Researcher: This site on zebrafish leucine-rich repeat-containing protein 39 (lrrc39) is made of loops rich in acidic side chains, mixed with basic and hydrophobic ones. A binder has to compensate for the water it strips from those charges.

The target sequence is: MTGVTVCCGTVNSIKALWETRIKKTKDDLKKEKEQKDRRAVGRLTGAWEDRIILAKLKEKIVTEEGRVILRIEKEEWKTLPPALVQLSQIQEWQLHRIGLQRIPRFISSFQSLIVLDLSRNSVTEIPKEIGKLTRLRELLLSYNRVSYVPEELGCCENLEKLELAMNRDLDELPTQLSNLKKLSHLDLSMNQFTTIPDCVVNLPSLEWLDMGSNILETLPDNIHRMEKLHTLWLPRNELEYLPDNISRMKSLDTLVLSKNKLRDIPPLMEGMSNLRFVNFRDNPLTYDVTLPDLNEDVEEEENDREMFGREFMNFYIQEARKRGSQNFTSVLNVMLEGVSETA

The starting nanobody is: EVQVVESGGGLVQPGGSLRLSCAASGFTFSRYSYAMAWYRQAPGNQHERVAIITSGGSTNYPDSVKGRFTISRDNAKNTGYLQMNSLKSEDTAVYYCAARYWGESGYRPEYDYWGQGTQVTVSS

Modelled complex:
């Protein structure tokens, strides 16, 4: 779309060539009067521009730790020229803030590609040709405009990391994503997901999931199928309840649930022995619970510990159990107390 | 001034239907990344989200209304709709339309717009 803008840096060289040719006399100028065969001049000019573009691209290639990297940052390349295919041995694209609007279909020619980092561009589509990149381990498209993920992404059998944070219209994923047997890291934060898609729950190797700042209202009842998940970020959603099966997520170490609409904590979470970091801040929990303060010397961080941590979670569960058994006589008073923090 | 205005509420018998409308003014849905949602509140209860439609067109409903309520939007008319069928007395509430905004840094609740609400009453 704007590859011409990238080419403009070479226009002066072309102009100099034209000026040199103008100084050559006679037959060249008289032949230029002949209208019939302007194609030779056009082809020479086009081929020269392609060589200039390719030379500029070669200057962007670096080698680090044995990898051949195409690195472009903060330089306008709204499109990538087809001449780039001549550099198909590149193993990483690191193209940040270049205004890229499309991933080119010729991406399939880059069979050595391990990392495709197009973060902070204007990419609207992932082409189906992405599925040809069977060596791809990382696809980073955070801060773009992707609204659709093609089913062919499920063919990237070696993909380990997928980042699609802040693609603000993204709201669903293809079922074939569950074919990614090696995917361990998935960032879907700051999008418009209304649920955790089934294909995500069925990812067999997923260890890290961020779906913060979406519009989740519930979590799937079968969330416990995520047996390897150790980190789950869900802040700034609209979760009202957690499924009881969350307590069966035996690998879960870190669970962030701040700024949701949770009213209670499932009692069976008390048994989650691997859960080391849990954050319930800014949820309207039914009971107003304050941890016993037994150490005044270190209490300066008490506000940071409210509705936060395993100790708070367990204490809340115990207090909810006590107050629940007494609840038939005091229900209205409990509902009015709220467990909200000042924002 | 940017605002959303609900209409279409009223009194209906159990089993009946209503269609709520949410007209937006001062902004254009297709120019911005807005999700549209309907919330309801009955006396003594907290707000419940009963439908959401994303900027991409995906919809979601809680079990309490799934199969009975349908949310839609017409970007050309800058209007969202909630079709409510097979209404029950439990659906009696004030219904609020909300336009929820996504900016360059994600969801921006300070740019959300809420209507004033329209009453839906289901009684025989």
């Amino acid at each position: 779309m704007t590859g011409v803008t990238v080419c403009c840096g070479t226009v002066n060289s072309i102009k100099a060539l034209w000026e040199t040719r103008i100084k050559k006399t006679k037959d060249d100028l008289k032949k230029e009067k002949e209208q019939k065969d302007r194609r030779a001049v056009g082809r020479l000019t086009g081929a020269w521009e392609d060589r200039i573009i390719l030379a500029k691209l070669k200057e962007k290639i670096v080698t680090e730790e044995g990898r051949v990297i195409l690195r472009i940052e903060k330089e306008e390349w709204k499109t990538l020229p087809p001449a780039l295919v001549q550099l198909s041995q590149i193993q990483e694209w690191q193209l940040h803030r270049i205004g890229l609007q499309r991933i080119p279909r010729f991406i399939s020619s880059f069979q050595s590609l391990i990392v495709l980092d197009l973060s902070r561009n204007s990419v609207t589509e992932i082409p189906k040709e992405i599925g040809k990149l069977t060596r791809l381990r990382e696809l980073l498209l955070s801060y773009n405009r992707v609204s659709y993920v093609p089913e062919e992404l499920g063919c990237c059998e070696n993909l380990e990391k997928l980042e699609l944070a802040m693609n603000r219209d993204l709201d669903e994923l293809p079922t074939q994503l569950s074919n990614l047997k090696k995917l361990s890291h998935l960032d879907l934060s700051m999008n418009q997901f209304t649920t955790i898609p089934d294909c995500v729950v069925n990812l067999p190797s997923l260890e890290w999931l961020d779906m913060g700042s979406n519009i989740l209202e519930t979590l799937p009842d079968n969330i416990h199928r995520m047996e390897k998940l150790h980190t789950l970020w869900l802040p700034r959603n609209e979760l009202e309840y957690l499924p009881d099966n969350i307590s069966r997520m035996k690998s879960l170490d870190t669970l962030v649930l701040s700024k949701n609409k949770l009213r209670d904590i499932p009692p069976l979470m008390e048994g989650m022995s691997n859960l080391r970091f849990v954050n319930f801040r800014d949820n309207p929990l039914t009971y107003d619970v304050t941890l016993p303060d037994l150490n005044e010397d270190v209490e300066e961080e008490e506000n940071d510990r409210e509705m936060f941590g395993r100790e708070f979670m367990n204490f809340y569960i115990q207090e909810a159990r006590k107050r629940g058994s007494q609840n038939f006589t005091s229900v209205l008073n409990v509902m009015l107390e709220g467990v909200s923090e000042t924002a | 001034e940017v605002q959303v205005v609900e209409s279409g509420g009223g009194l209906v018998q159990p089993g009946g239907s209503l269609r709520l409308s949410c007209a937006a003014s001062g902004f254009t849905f297709s120019r911005y990344s807005y999700a549209m949602a309907w919330y309801r509140q009955a006396p003594g209860n907290q707000h419940e989200r009963v439908a959401i439609i994303t900027s991409g067109g995906s919809t979601n409903y809680p079990d309490s209304v799934k199969g009975r309520f349908t949310i839609s939007r017409d970007n050309a008319k800058n209007t969202g709709y909630l079709q409510m069928n097979s209404l029950k007395s439990e659906d009696t509430a004030v219904y609020y339309c909300a336009a929820r905004y996504w900016g360059e840094s994600g969801y921006r609740p300070e740019y959300d717009y809420w209507g004033q609400g329209t009453q839906v009453t289901v009684s025989s």

How do they meet?

Modeller: All structures and outcomes here are computed, not measured. Numbering runs sequentially along each chain, without an antibody scheme. The binder's S33 in CDR1 and T54, S55 and S58 in CDR2 hydrogen-bond to the target patch around D169 and D171. In CDR3, W102 lies against target R168, N191, Q192 and I215. Binder R49 and R100 pair with target E238.

Researcher: What does the trial of R31→S/Y32→G/G56→K/Y111→F do to the binder?

Modeller: It is predicted to improve binding and becomes the running best. Binder G56 only grazes the acidic patch, whereas K56 forms salt bridges with target D171 and E172 and hydrogen-bonds to the S147 backbone. The other replacements make no lasting contact, so charge pairing is a plausible explanation, though the lysine is not tested alone.

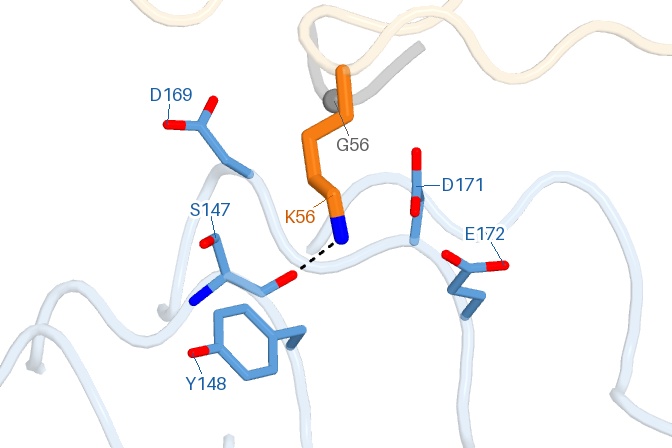
Binder G56→K beside target S147, D171 and E172, with the old residue gray, the new one orange and the target blue. The close-ups each come from a single predicted structure, whose polar contacts are dashed; some don't hold up in repeat predictions, and the text doesn't count them.

Researcher: What about S33→Y/K56→Y/F111→L?

Modeller: The modelled interaction gets much weaker, so the running best stays. The binder has no reliable placement, leaving its new contacts unknown. Tyrosine may be too bulky where S33 bonds to target R168 and D169, and at 56 it removes a complementary charge.

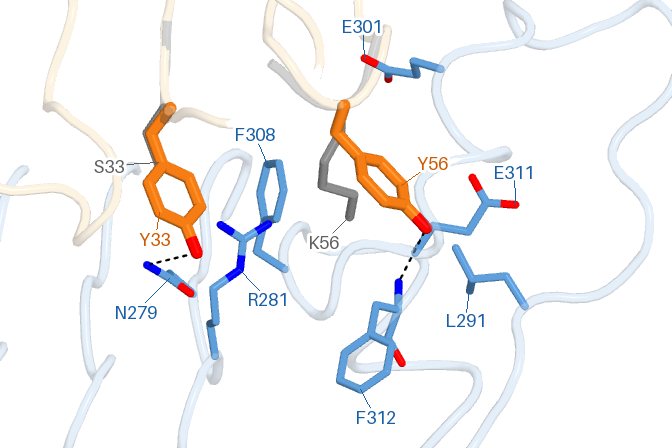
Binder K56→Y/S33→Y, with the old binder laid onto the new pose and target R281, F308 and E311 drawn.

Researcher: And S31→E/S105→Y/F111→Y?

Modeller: This is expected to be a stronger binder, and it is carried forward. Binder residue 105 only brushes target M166 before and after, while 31 and 111 stay unengaged. Elsewhere, W102 regains contact with target N191 and K56 loses its bridge to target E172. These contacts do not clearly explain the gain.

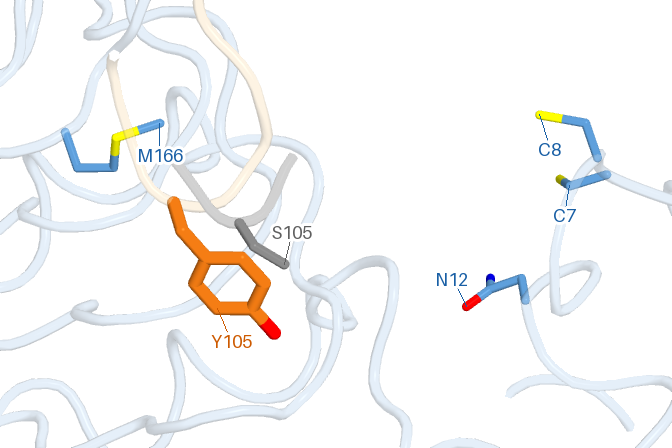
Binder S105→Y with target C7, C8, N12 and M166.

Researcher: How does S33→K/K56→H/W102→K/G106→V fare?

Modeller: It is predicted to impair binding severely and is dropped. No dependable pose emerges. Lysine lacks the broad ring that W102 lays against the target, and a mostly neutral histidine is a poor partner for target D171. Either could matter, as could crowding at binder position 33.

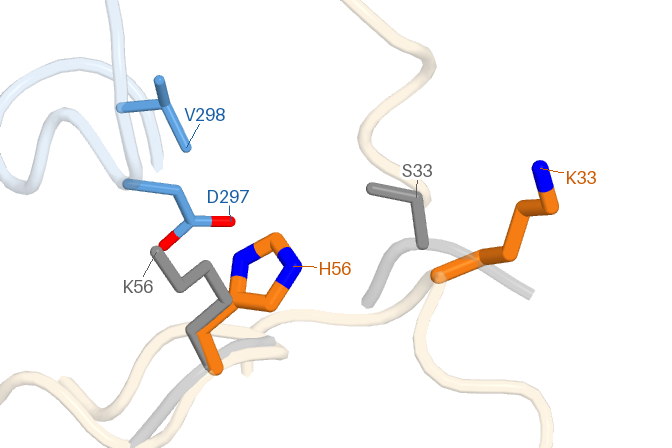
Binder K56→H/S33→K, with the old binder laid onto the new pose and target D297 and V298 drawn.

Researcher: What happens with E31→S/A99→R/Y111→F?

Modeller: The modelled interaction gets weaker, and the running best stands. Binder F111 gains contact with target I215 and E238, but S33 loses its hydrogen bond to target Q192. Neither 31 nor 99 engages the target. A long arginine replacing alanine might disturb the base of CDR3, but the contacts leave the cause open.

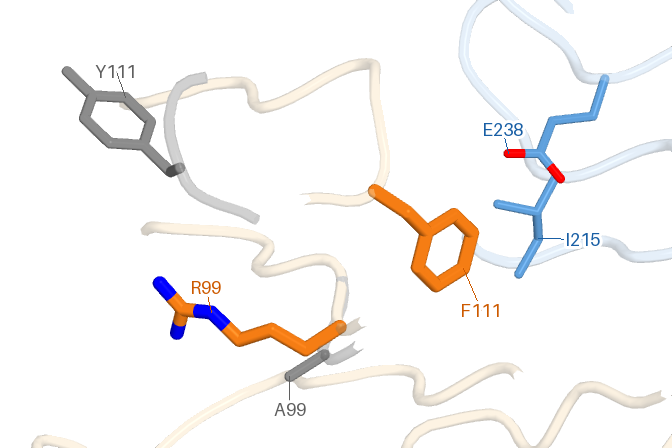
Binder Y111→F/A99→R, with the old binder laid onto the new pose and target I215 and E238 drawn.

Researcher: And the trial of E31→S/P62→K?

Modeller: Predicted binding is about the same, so it is not kept. Framework P62 rests against target E217, while K62 pairs with target E240. Meanwhile, binder R49 loses its bridge to E217, which may cancel the gain.

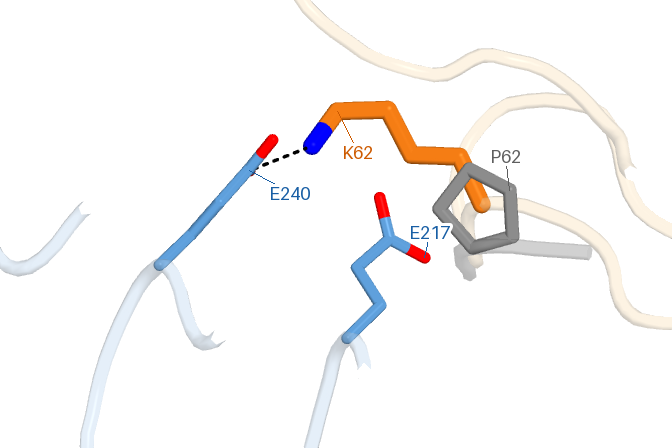
Binder P62→K with target E217 and E240.

Researcher: What about E31→S/P62→K/G103→D/Y107→W?

Modeller: It is expected to be a slightly stronger binder and becomes the running best. Binder Y107 has no persistent contact, but the larger W107 ring lies against target I215 and E238. K62 pairs with target E217 and E240, and residue 103 still only skims the surface. Since the replacements at 31 and 62 are neutral together, the CDR3 pair probably supplies the gain, perhaps by burying more surface.

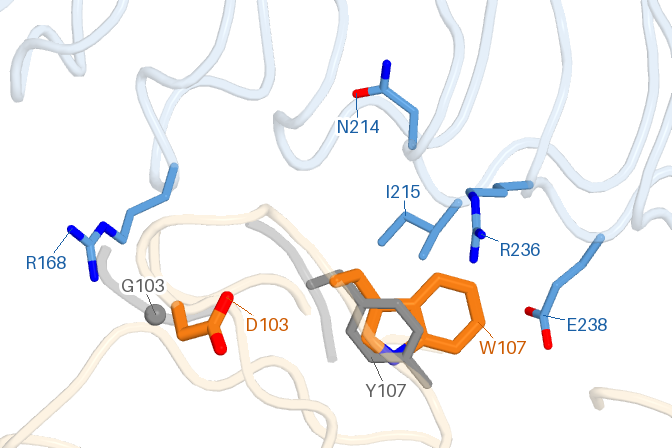
Binder Y107→W/G103→D with target R168, I215 and E238.

Researcher: What comes of I52→H/K56→E/S58→R/R100→K?

Modeller: The modelled interaction gets far weaker, and none of these is kept. At binder position 56, the lysine's salt bridges give way to a negative charge beside target D169. Binder R58 picks up target D171 and E172, H52 bonds to target Q192, and K100 still pairs with target E238. Yet the pose shifts, and binder S33 and T54 lose their hydrogen bonds to the acidic patch. Repulsion is a likely contributor, though larger side chains at 52 and 58 could also displace CDR2.

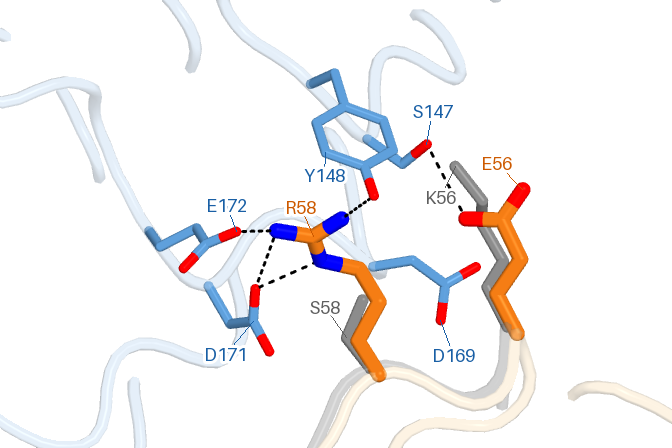
Binder K56→E/S58→R, with the old binder laid onto the new pose and target Y148, D169, D171 and E172 drawn.

Researcher: And I52→Q/E104→L/W107→Y?

Modeller: This is expected to be a much weaker binder, so the running best holds. Binder residue 107 leaves target I215 and E238 for the target's V11, I14, K15 and W18. Q52 still touches target I215 and bonds to its backbone, while binder R49 loses its own bond there. Residue 104 remains peripheral. Poorer hydrophobic cover around I215 may explain the loss.

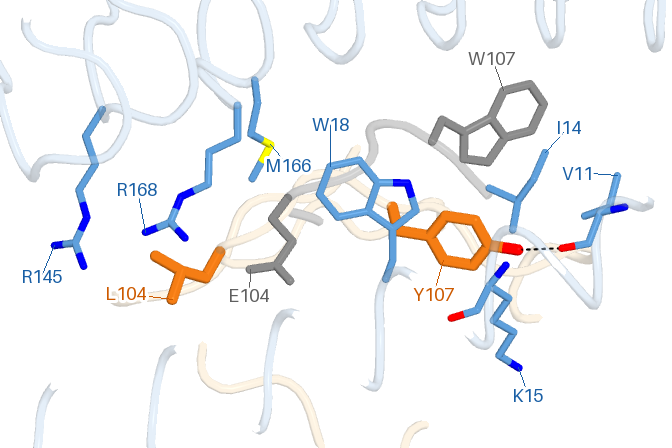
Binder W107→Y/E104→L, with the old binder laid onto the new pose and target I14, K15, W18 and M166 drawn.

Researcher: How does S58→N/R100→K/D103→S/R108→E do?

Modeller: It is predicted to improve binding and becomes the running best. Binder R108 has no stable partner, whereas E108 forms a salt bridge with target R236. N58 keeps the hydrogen bond to target D171 and fits against it more closely. K100 preserves the bridge to target E238, and residue 103 stays marginal. Binder D112 comes unfavorably close to E238, but the gains apparently outweigh that. No single replacement can take the credit.

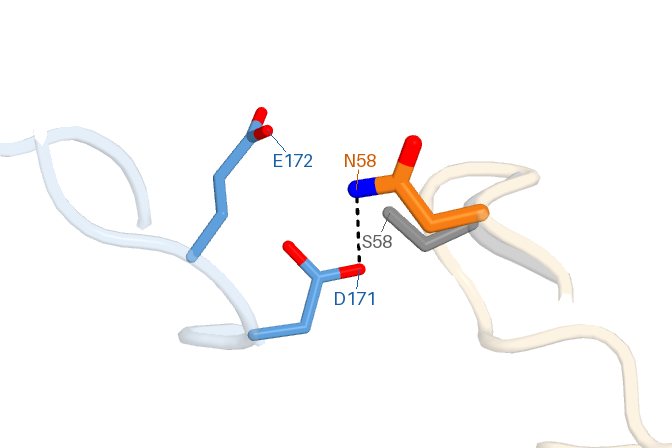
Binder S58→N with target D171 and E172.

Researcher: What about K62→R/E108→R/Y111→F?

Modeller: The modelled interaction is essentially unchanged, as is the running best. Binder R62 reaches target E217 as well as E240, while residue 108 loses its bridge to target R236. These effects may offset each other. Residue 111 remains unengaged.

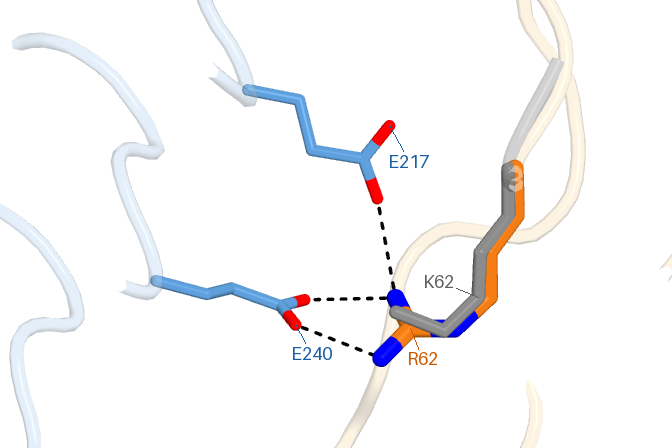
Binder K62→R with target E217 and E240.

Researcher: And K56→R/E108→R/Y111→V?

Modeller: Predicted binding stays level, and the variant is not adopted. Binder R56 keeps lysine's links to target S147, D171 and E172, suggesting that either cation suits the patch. V111, like the tyrosine, has no lasting contact. The bridge to target R236 disappears again, so it seems dispensable here.

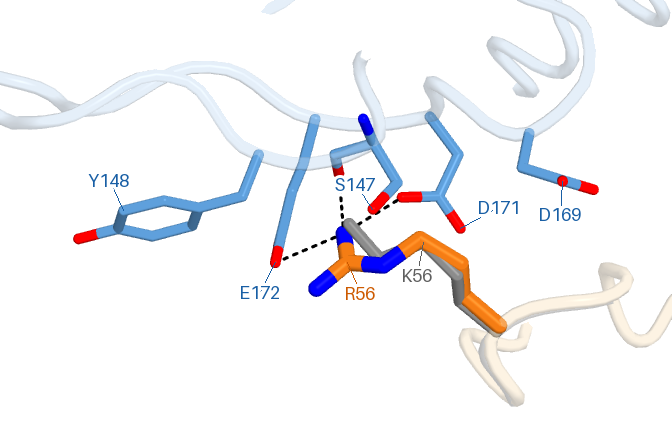
Binder K56→R with target S147, D169, D171 and E172.

Researcher: What does K62→R/E108→R give?

Modeller: It is expected to bind about as well as the running best, which stays. Binder R62 adds a bridge to target E217, and R49 regains its own. R108 puts a positive charge near target R236, replacing an attraction, so gains and losses may balance.

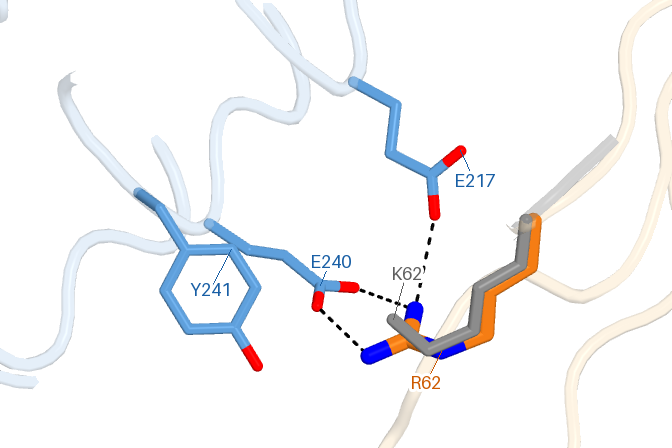
Binder K62→R with target E217, E240 and Y241.

Researcher: And K56→R/E108→R/E110→S?

Modeller: This is predicted to impair binding greatly and is dropped. R56 holds the acidic patch, but the binder loses the bridges from E108 to target R236 and from E110 to target K259. Binder I52 and W107 also lose some packing. The replacements at 56 and 108 are tolerated alongside Y111→V, which points to E110→S, although its cost may depend on E108 also being gone.

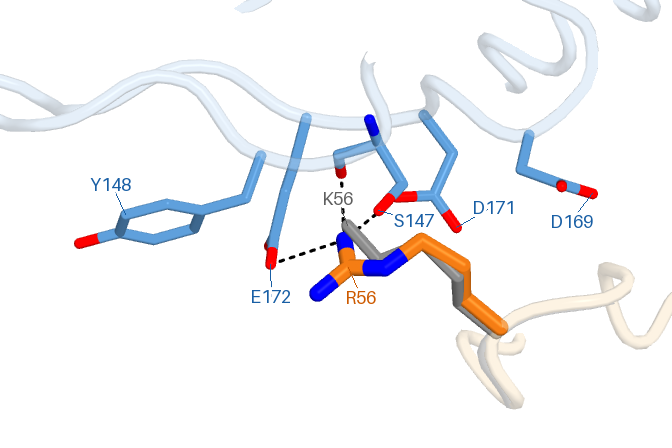
Binder K56→R with target S147, Y148, D171 and E172.

Researcher: How about K62→R/E108→R/Y111→L?

Modeller: The modelled interaction hardly changes, and the running best is retained. Binder R62 and R49 again gain bridges to target E217, perhaps offsetting R108 beside target R236. Leucine at 111 stays clear of the target, as tyrosine does.

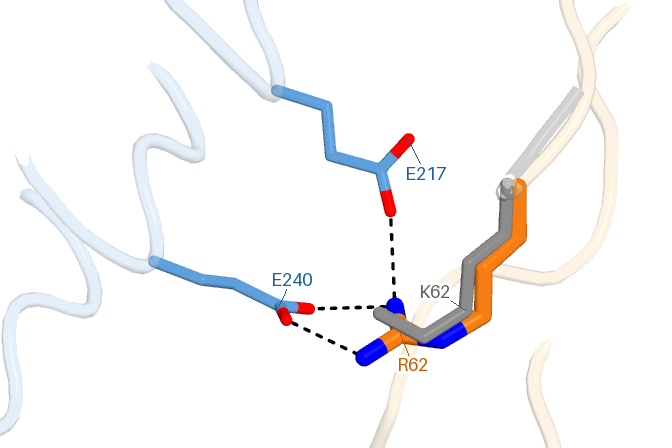
Binder K62→R beside target E217 and E240.

Researcher: Which design is best overall?

Modeller: The one carrying R31→S/Y32→G/G56→K/S58→N/P62→K/R100→K/G103→S/S105→Y/Y107→W/R108→E. It is expected to be a much stronger binder than the start, and its interface is predicted with confidence.

Its sequence is: EVQVVESGGGLVQPGGSLRLSCAASGFTFSSGSYAMAWYRQAPGNQHERVAIITSKGNTNYKDSVKGRFTISRDNAKNTGYLQMNSLKSEDTAVYYCAAKYWSEYGWEPEYDYWGQGTQVTVSS

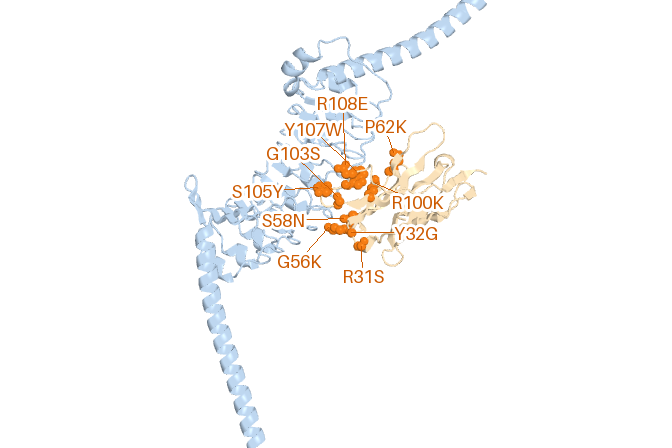
The whole final complex, with the target pale blue, the binder pale orange and side chains that differ from the start as orange spheres.

Researcher: What does this target want from a binder?

Modeller: The predictions favor charges matched patch by patch. That means lysine or arginine at binder 56 for target D171 and E172, and cations at 49 and 100 for target E238. Glutamate at 110 suits target K259, while glutamate at 108 and the choice of residue at 62 appear less critical.

They also favor compact polar side chains at binder 33, 54, 55 and 58, hydrogen-bonding around target D169 and D171. Binder I52, W102 and W107 provide hydrophobic cover around target I215.

The predictions argue against bulk at binder 33, an acid at 56, arginine at 99, and giving up W102, W107 or E110. Each of those warnings is inferred from replacements made in combination.